# Side-chain substitutions in a nanobody directed at a Devosia DUF2190 protein

A surface that mixes carboxylates with small aliphatic side chains poses a chemical problem for a binder. Covering the hydrocarbon is favorable, but doing so can strip water from neighboring acids, which then need polar partners. The site considered here is such a surface, formed by strands and loops of a DUF2190 family protein from Devosia. All structures and outcomes below come from a structural model and are plausible predictions that no experiment has checked.

Target sequence, possibly a single domain of the protein: MKNFLSSGATITLTSAGAKASGTPYVAGDLVGIAGHSALTNEPVVLHLIGEFELPKKTAEAWAIGATLYWDPATSVCTTTAGELKKIGNASVAALAADTAGIVRLSN

Starting nanobody sequence: QVQLVESGGGLVQAGGSLRLSCAASGFIYDIITMAWYRQAPGKEREWVAAINRFGDTAKYADSVKGRFTISRDNAKNTVYLQMNSLKPEDTAVYYCYVLNRGQYWGQGTQVTVSA

Predicted complex (target, then binder):
């Protein structure tokens, strides 16, 4: 294929602010995971594919396959959509008391 | 091949202390959450304490705050529950819980607190 450029597993953006490695980054309707830390105006590589351990909203249980949204205000994943961007799906069930869960990235 | 082995349960008088241990083995991936739950006769299993993957953030049910301390030793994949100032209400089977690529439970260890 002459129009193939990459797998699309990662993209590189200019970071709008300081960003810690392993944290979600919202870019329009994309939500990726920063592969390294970056300062404002530095390049940041975002992972768009894979499973990640991410913080879970307190007292919220996840069934396998539950749709998850990223809440940047509280820095947790939640099943409550509201105005939040989809980050993916739970690939493992999590109990209400679990502090984190496993998220398969999917937009 | 996954095993969770609890130990340290027993009979103790009110005001006494016990330390539970749970050794985890057979996990391929890092363990995300280690926790303790308990179930008294005729009651639903309830959460007691949880600790994150790094061992630096612990959370407790209100009924045990200030009395129980959870810790973990990642070199041994072992979680501990130090139970102080025990009350008869703490009588239950205590279960080790691990979140990994699934939810895993130990067989339970009995804790009995006599008045």
């Amino acid at each position: 294929m002459k129009n193939f450029l990459s797998s699309g597993a990662t993209i590189t953006l200019t970071s709008a602010g300081a960003k810690a490695s392993g944290t979600p980054y919202v870019a329009g309707d994309l939500v990726g995971i920063a592969g390294h830390s970056a300062l404002t105006n530095e390049p940041v590589v975002l992972h768009l594919i894979g499973e990640f351990e991410l913080p879970k909203k307190t007292a919220e249980a996840w069934a396998i396959g539950a749709t998850l949204y990223w809440d940047p205000a509280t820095s947790v994943c939640t099943t409550t959509a509201g105005e939040l961007k989809k980050i993916g799906n739970a690939s493992v069930a999590a109990l209400a008391a679990d502090t984190a869960g496993i998220v398969r990235l999917s937009n | 091949q996954v095993q969770l082995v609890e130990s340290g349960g027993g009979l103790v008088q009110a005001g006494g202390s016990l330390r539970l241990s749970c050794a985890a083995s057979g996990f391929i991936y890092d363990i995300i959450t280690m926790a303790w739950y308990r179930q008294a006769p005729g009651k639903e299993r309830e959460w007691v304490a949880a600790i994150n993957r790094f061992g630096d953030t612990a959370k407790y049910a209100d009924s045990v705050k200030g009395r129980f301390t959870i810790s973990r030793d990642n070199a041994k994949n072992t979680v501990y529950l130090q139970m102080n100032s025990l009350k008869p209400e703490d009588t239950a089977v205590y279960y080790c819980y691990v979140l990994n690529r699934g939810q895993y439970w130990g067989q339970g260890t009995q804790v009995t607190v006599s008045a």

Residues are numbered sequentially along each chain, not by an antibody scheme. The target presents Glu51, Glu53 and Ile102 on strands, and a loop running from Val92 to Thr99 that includes Leu95 and Asp98. Each mutant is built on, and compared with, the best design so far, called the template.

## The surface facing target Ala97

The first mutant combines T33H in CDR1 with A50Y in CDR2. Binder Thr33 only grazes target Asp98 and Thr99, and binder Ala50 lies just within reach of target Ala97. After these substitutions, the binder is predicted to hold the target far more loosely than the template does. The model finds no reliable binding arrangement. Both new rings may be too large for the space, although their effects cannot be separated.

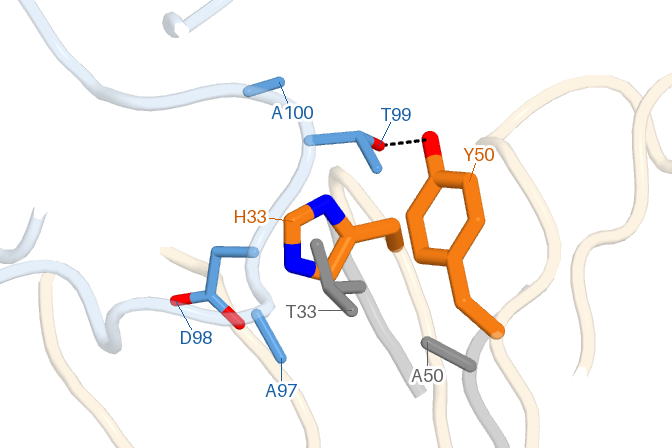
T33H and A50Y near target Ala97, Asp98, Thr99 and Ala100, with old side chains in gray, new ones in orange and target residues in blue. Throughout, dashed lines are the polar contacts of just the one model drawn; the text counts only contacts that most of the models share.

A50K alters only the alanine that brushes target Ala97. The computed result is much weaker binding, again without a dependable pose. A change at position 50 is thus enough to disrupt the modelled complex. The sparse contact of alanine probably does not signal spare room, and lysine may also bring a charge into a sheltered spot.

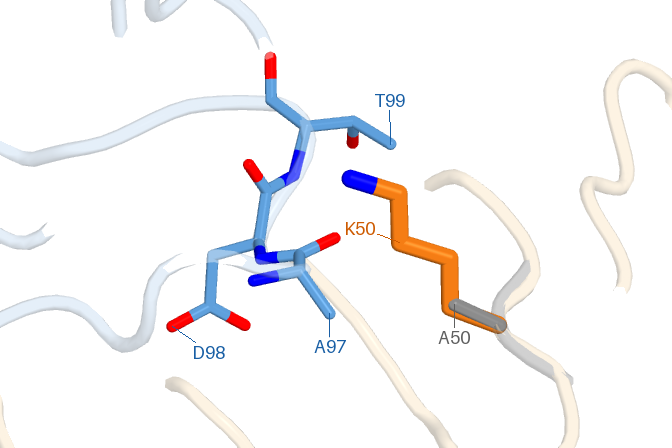
A50K, laid onto the template's pose, beside target Ala97, Asp98 and Thr99.

Consider A50M together with L99N, which replaces a CDR3 leucine resting against target Asp98. Relative to the template, predicted affinity is greatly lowered, and the binder cannot be placed with confidence. Methionine is uncharged, so size may be the common difficulty at position 50, but the loss of leucine could equally explain this result. The starting design remains the template.

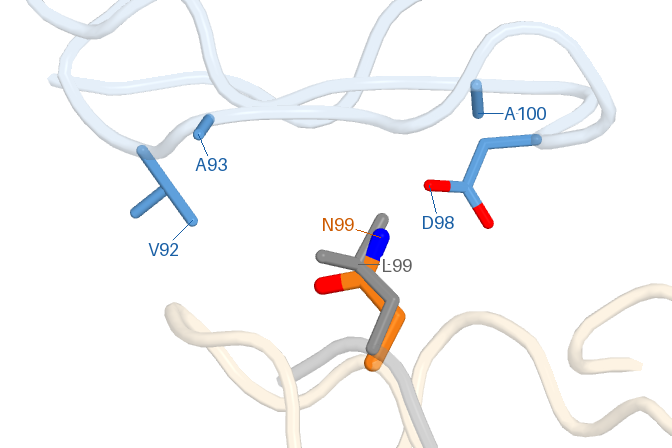
L99N, laid onto the template's pose, with target Val92, Ala93, Asp98 and Ala100.

## The acidic patch and its margins

D30H replaces a CDR1 aspartate that has no persistent contact with the target. With this substitution, the binder is expected to hold on more tightly than the template does. His30 makes no lasting contact either, but binder Thr33 gains hydrogen bonds to the backbone and side chain of target Thr99, and binder Asn52 settles against the same residue. Removing a negative charge near an acidic site may let the loops sit closer, though no direct contact accounts for the gain. D30H is carried forward in the template.

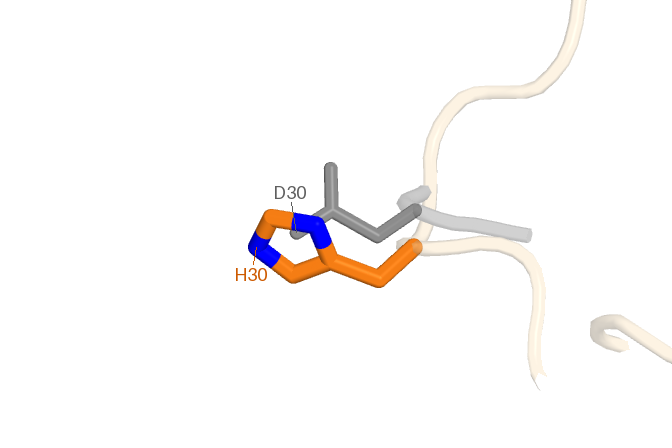
D30H, with no target residue close enough to be drawn.

Y97R changes a CDR3 tyrosine that lies against target Leu95 and Asp98 and hydrogen-bonds to the latter. The calculation gives weaker binding. Arg97 touches both residues and forms a salt bridge with target Asp98, but the surroundings shift. Binder Thr33 exchanges a hydrogen bond to target Asp98 for bonds to Glu53, and binder Ile32 leaves target Ala100 and Ile102. The ion pair apparently does not compensate for replacing a rigid ring with a flexible chain.

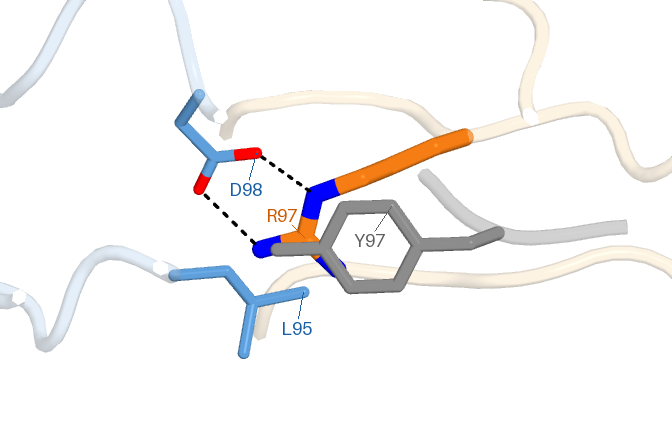
Y97R next to target Leu95 and Asp98.

The next mutant pairs I32V with L99N. Binder Ile32 contacts target Glu53, Ala100 and Ile102, while binder Leu99 lies against target Asp98. Predicted affinity falls far below that of the template, and no well-defined complex emerges. Both substitutions remove hydrocarbon from the interface. L99N has now accompanied a large predicted loss with different partners, which makes it suspect without isolating its effect.

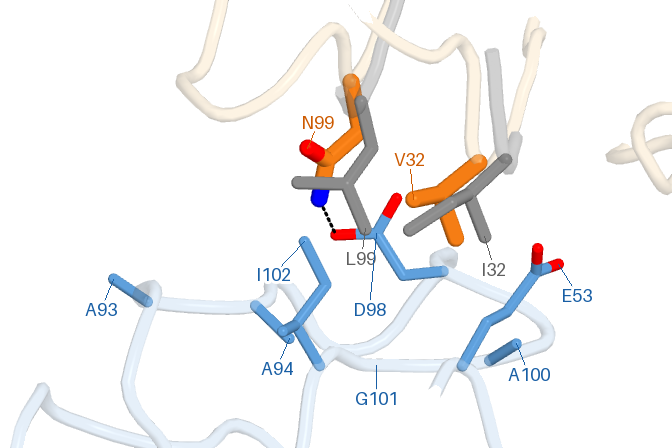
I32V and L99N among target residues including Glu53, Asp98, Ala100 and Ile102.

N52Y enlarges the CDR2 asparagine that sits against target Thr99. The modelled mutant grips the target more loosely than the template does. Tyr52 contacts target Ala100 instead, while binder Thr33 loses its hold on target Asp98 and its hydrogen bond to the Thr99 backbone. The ring likely displaces a close polar fit worth more than its own new contact.

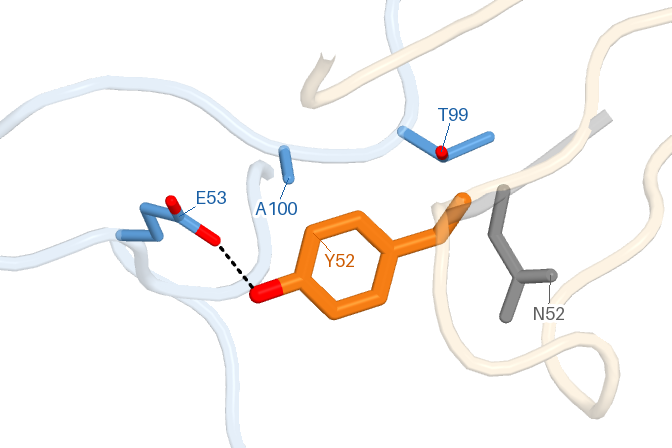
N52Y near target Glu53, Thr99 and Ala100.

## CDR3 along the target loop

N100S and Q103P are introduced together. Binder Asn100 only skims target Val92 and Ile102, whereas binder Gln103 hydrogen-bonds to the backbone of target Ala93 and leans on Leu95. Weaker binding is computed for the pair. Ser100 makes the same marginal contacts as asparagine, but Pro103 merely brushes target Val92 and Ala93, and binder Thr33 again loses bonds to the target loop. Proline cannot donate a hydrogen bond and restricts the backbone, making it the likelier cause, though it is not tested alone.

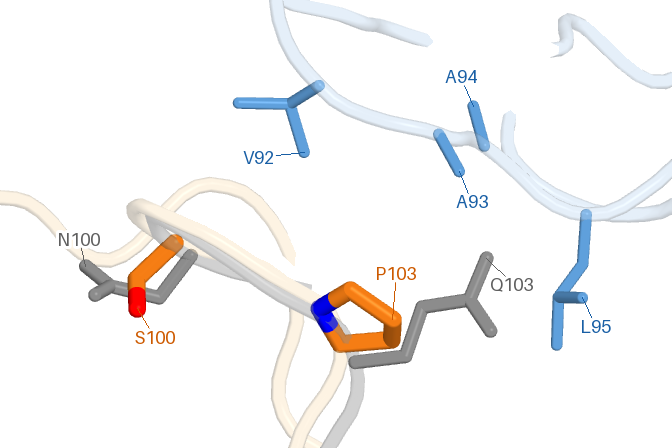
Q103P and N100S beside target Val92, Ala93, Ala94 and Leu95.

Consider Y97L with R101K, which replace the binder's hydrogen-bonding partner for target Asp98 and its salt-bridge partner for target Glu51. Predicted affinity is sharply lowered relative to the template, and the model settles on no credible pose. Leucine offers the aspartate no polar group, and lysine keeps the charge of arginine without its broad guanidinium group. Either change could be responsible.

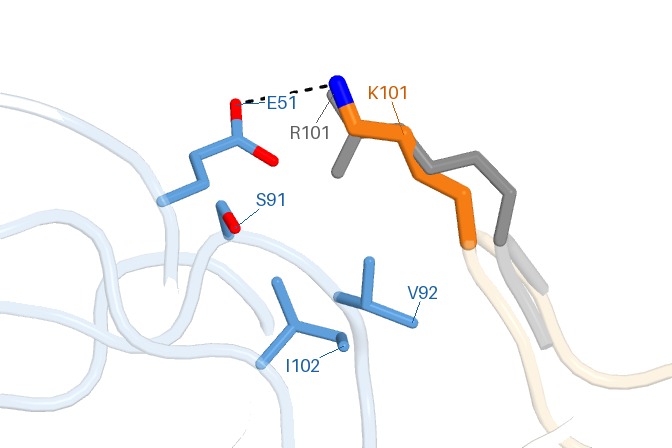
R101K with target Glu51, Ser91, Val92 and Ile102.

L99F places an aromatic ring where binder Leu99 meets target Asp98. After this substitution, the binder is predicted to hold the target more tightly than the template does. Phe99 keeps that contact and extends to target Val92, while binder Arg101 comes to rest on target Ile102. Binder Thr33 loses its hydrogen bond to target Asp98, so that bond appears dispensable. The larger nonpolar side chain probably fills the space beside the loop better, consistent with the poor predictions for mutants containing Asn99. The template now carries D30H and L99F.

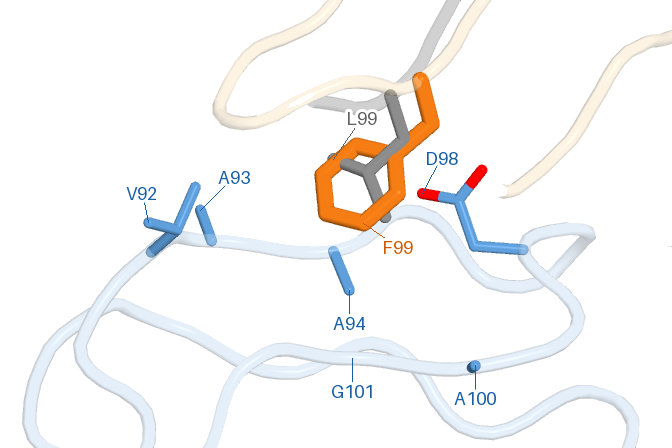
L99F among target Val92, Ala93, Ala94, Asp98, Ala100 and Gly101.

## The contacts around target Glu53 and Asp98

I32L is combined with N100S. Binder Ile32 touches target Glu53, Ala100 and Ile102, and binder Asn100 has no stable contact in this template. The calculation yields tighter binding. Leu32 gives up target Ile102, retains Glu53 and Ala100, and forms a hydrogen bond from its backbone to target Thr99. Binder His30 now reaches target Glu53, while Ser100 remains without a steady partner. Moving the side-chain branch outward may help CDR1 seat itself, but the gain belongs to the pair, and both substitutions enter the template.

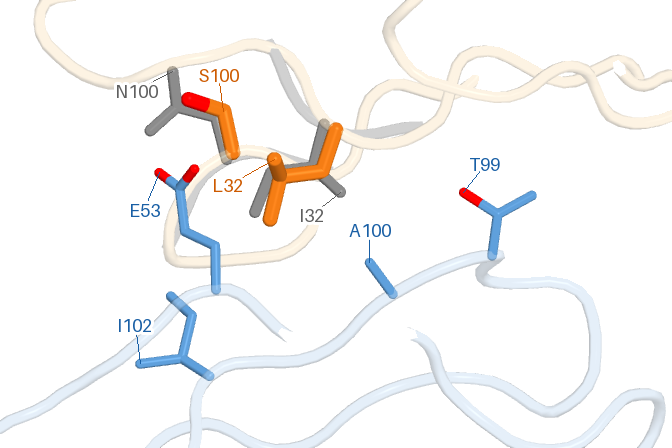
I32L and N100S, with target Glu53, Thr99, Ala100 and Ile102.

Y97F removes only the hydroxyl from the binder tyrosine that contacts target Leu95 and hydrogen-bonds to Asp98. Relative to the template, the expected affinity is greatly reduced, and the pose becomes uncertain. Because the ring is retained, the hydroxyl appears essential, perhaps because covering target Asp98 without a donor is costly. This fits the other variants at position 97: arginine supplies a donor and preserves a modelled complex, whereas the leucine-containing mutant does neither.

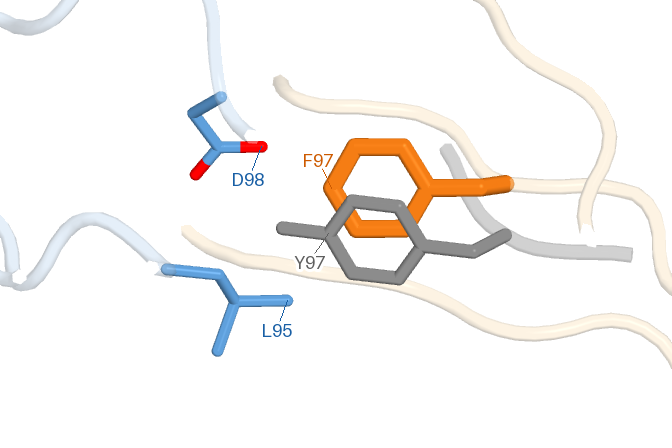
Y97F against target Leu95 and Asp98.

Y97F is next joined by R101D. Binder Tyr97 bonds to target Asp98 as before, and binder Arg101 pairs with target Glu51 while lying across Val92 and Ile102. The modelled binder holds on far more loosely than the template does, with no trustworthy placement. An aspartate facing target Glu51 should be repelled, but Y97F alone already causes a large predicted loss, so the cost of the charge reversal is unknown.

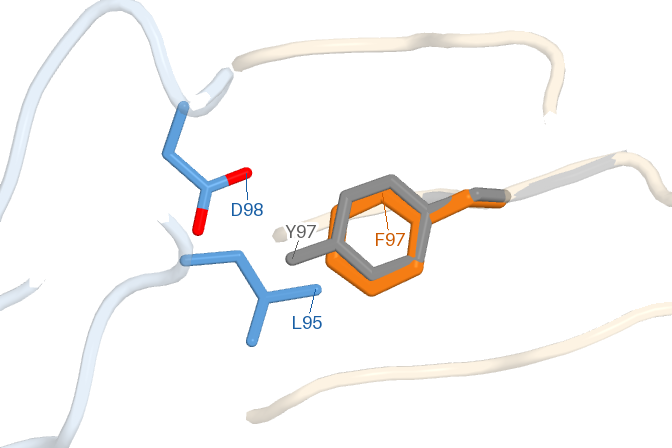
Y97F, laid onto the template's pose, by target Leu95 and Asp98.

Another mutant combines L32Y and A50I. Binder Leu32 contacts target Glu53 and Ala100 and bonds through its backbone to Thr99, while binder Ala50 lightly touches target Ala97. Much weaker binding is computed, and the model gives no convincing complex. The result agrees with every earlier enlargement of Ala50, although the tyrosine may also crowd CDR1. The template is unchanged.

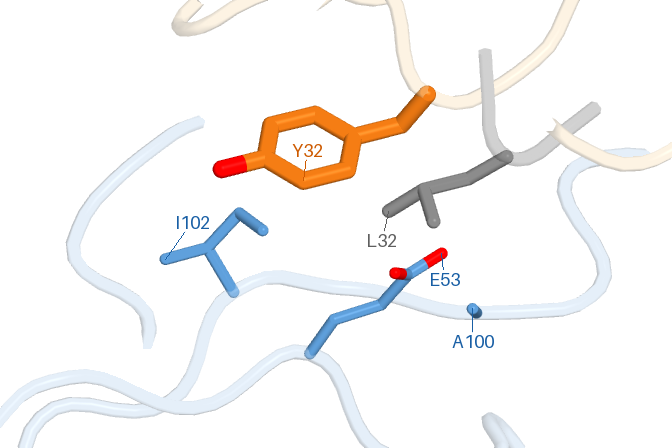
L32Y near target Glu53, Ala100 and Ile102.

## The backbone of target Ala93

Consider Q103I, at the binder glutamine that hydrogen-bonds to the backbone of target Ala93 and contacts Leu95. Predicted affinity is lowered relative to the template. Ile103 lies against both residues but cannot form the hydrogen bond. Elsewhere, binder Leu32 loses its backbone bond to target Thr99 and its contact with Ala100, while binder Lys59 gains a bond to target Thr58. Nonpolar contact alone seems a poor substitute for the amide.

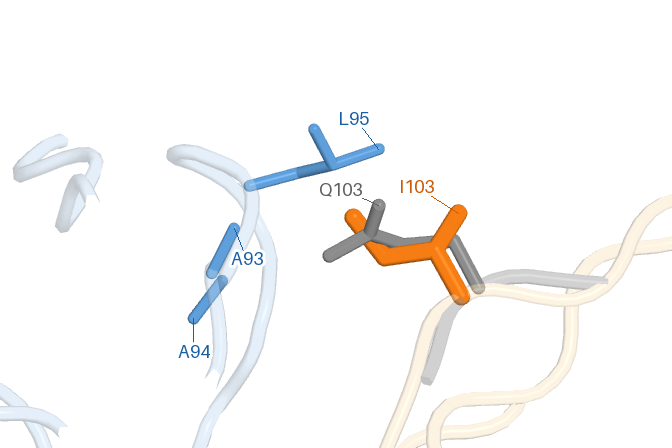
Q103I beside target Ala93, Ala94 and Leu95.

Q103R replaces the same glutamine, with its contacts to target Ala93 and Leu95, by a longer, charged residue. This binder is predicted to hold the target more loosely than the template does. Arg103 touches both residues but makes no backbone hydrogen bond, despite having donors. Proline, isoleucine and arginine all lose that bond, suggesting that glutamine has the appropriate reach and geometry.

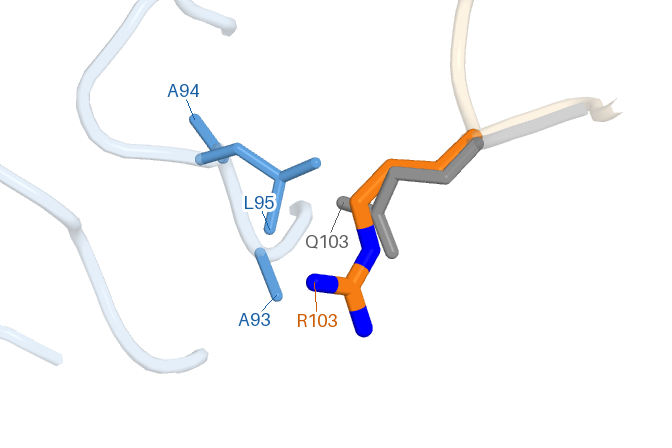
Q103R beside target Ala93, Ala94 and Leu95.

## The interface as a whole

The best design carries D30H, I32L, L99F and N100S. Its modelled interface is well defined, and its predicted binding is far stronger than that of the starting nanobody.

Final sequence: QVQLVESGGGLVQAGGSLRLSCAASGFIYHILTMAWYRQAPGKEREWVAAINRFGDTAKYADSVKGRFTISRDNAKNTVYLQMNSLKPEDTAVYYCYVFSRGQYWGQGTQVTVSA

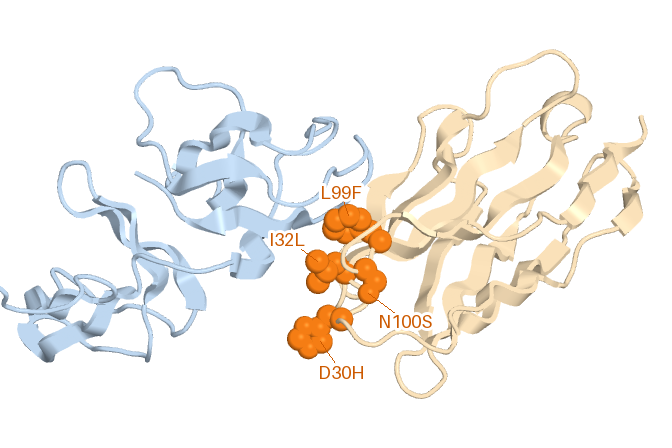
The whole final complex, with the target in pale blue, the binder in pale orange and side chains that differ from the start as orange spheres.

The predictions favor a binder that covers the target loop while supplying polar partners to its acids and backbone. In CDR3, this means Tyr97 with its hydroxyl directed at target Asp98, and Gln103 with its amide at the Ala93 backbone. Position 99 favors a large nonpolar ring, which in the final model spans target Val92, Ala94, Asp98 and Gly101. Binder Arg101 and Arg53 pair with target Glu51 and Glu53, and binder Trp47 and Trp105 cover target Ala97 and Leu95, although none of these is varied alone.

In CDR1 and CDR2, the predictions favor histidine over aspartate at position 30, where it ultimately hydrogen-bonds to target Glu53. They also favor leucine at position 32, at least alongside Ser100, and the compact polar Thr33 and Asn52 against target Thr99. They disfavor enlarging Ala50, placing a bulky ring at position 52, and giving up the hydrogen bond made by Tyr97 or Gln103 for nonpolar contact or added charge.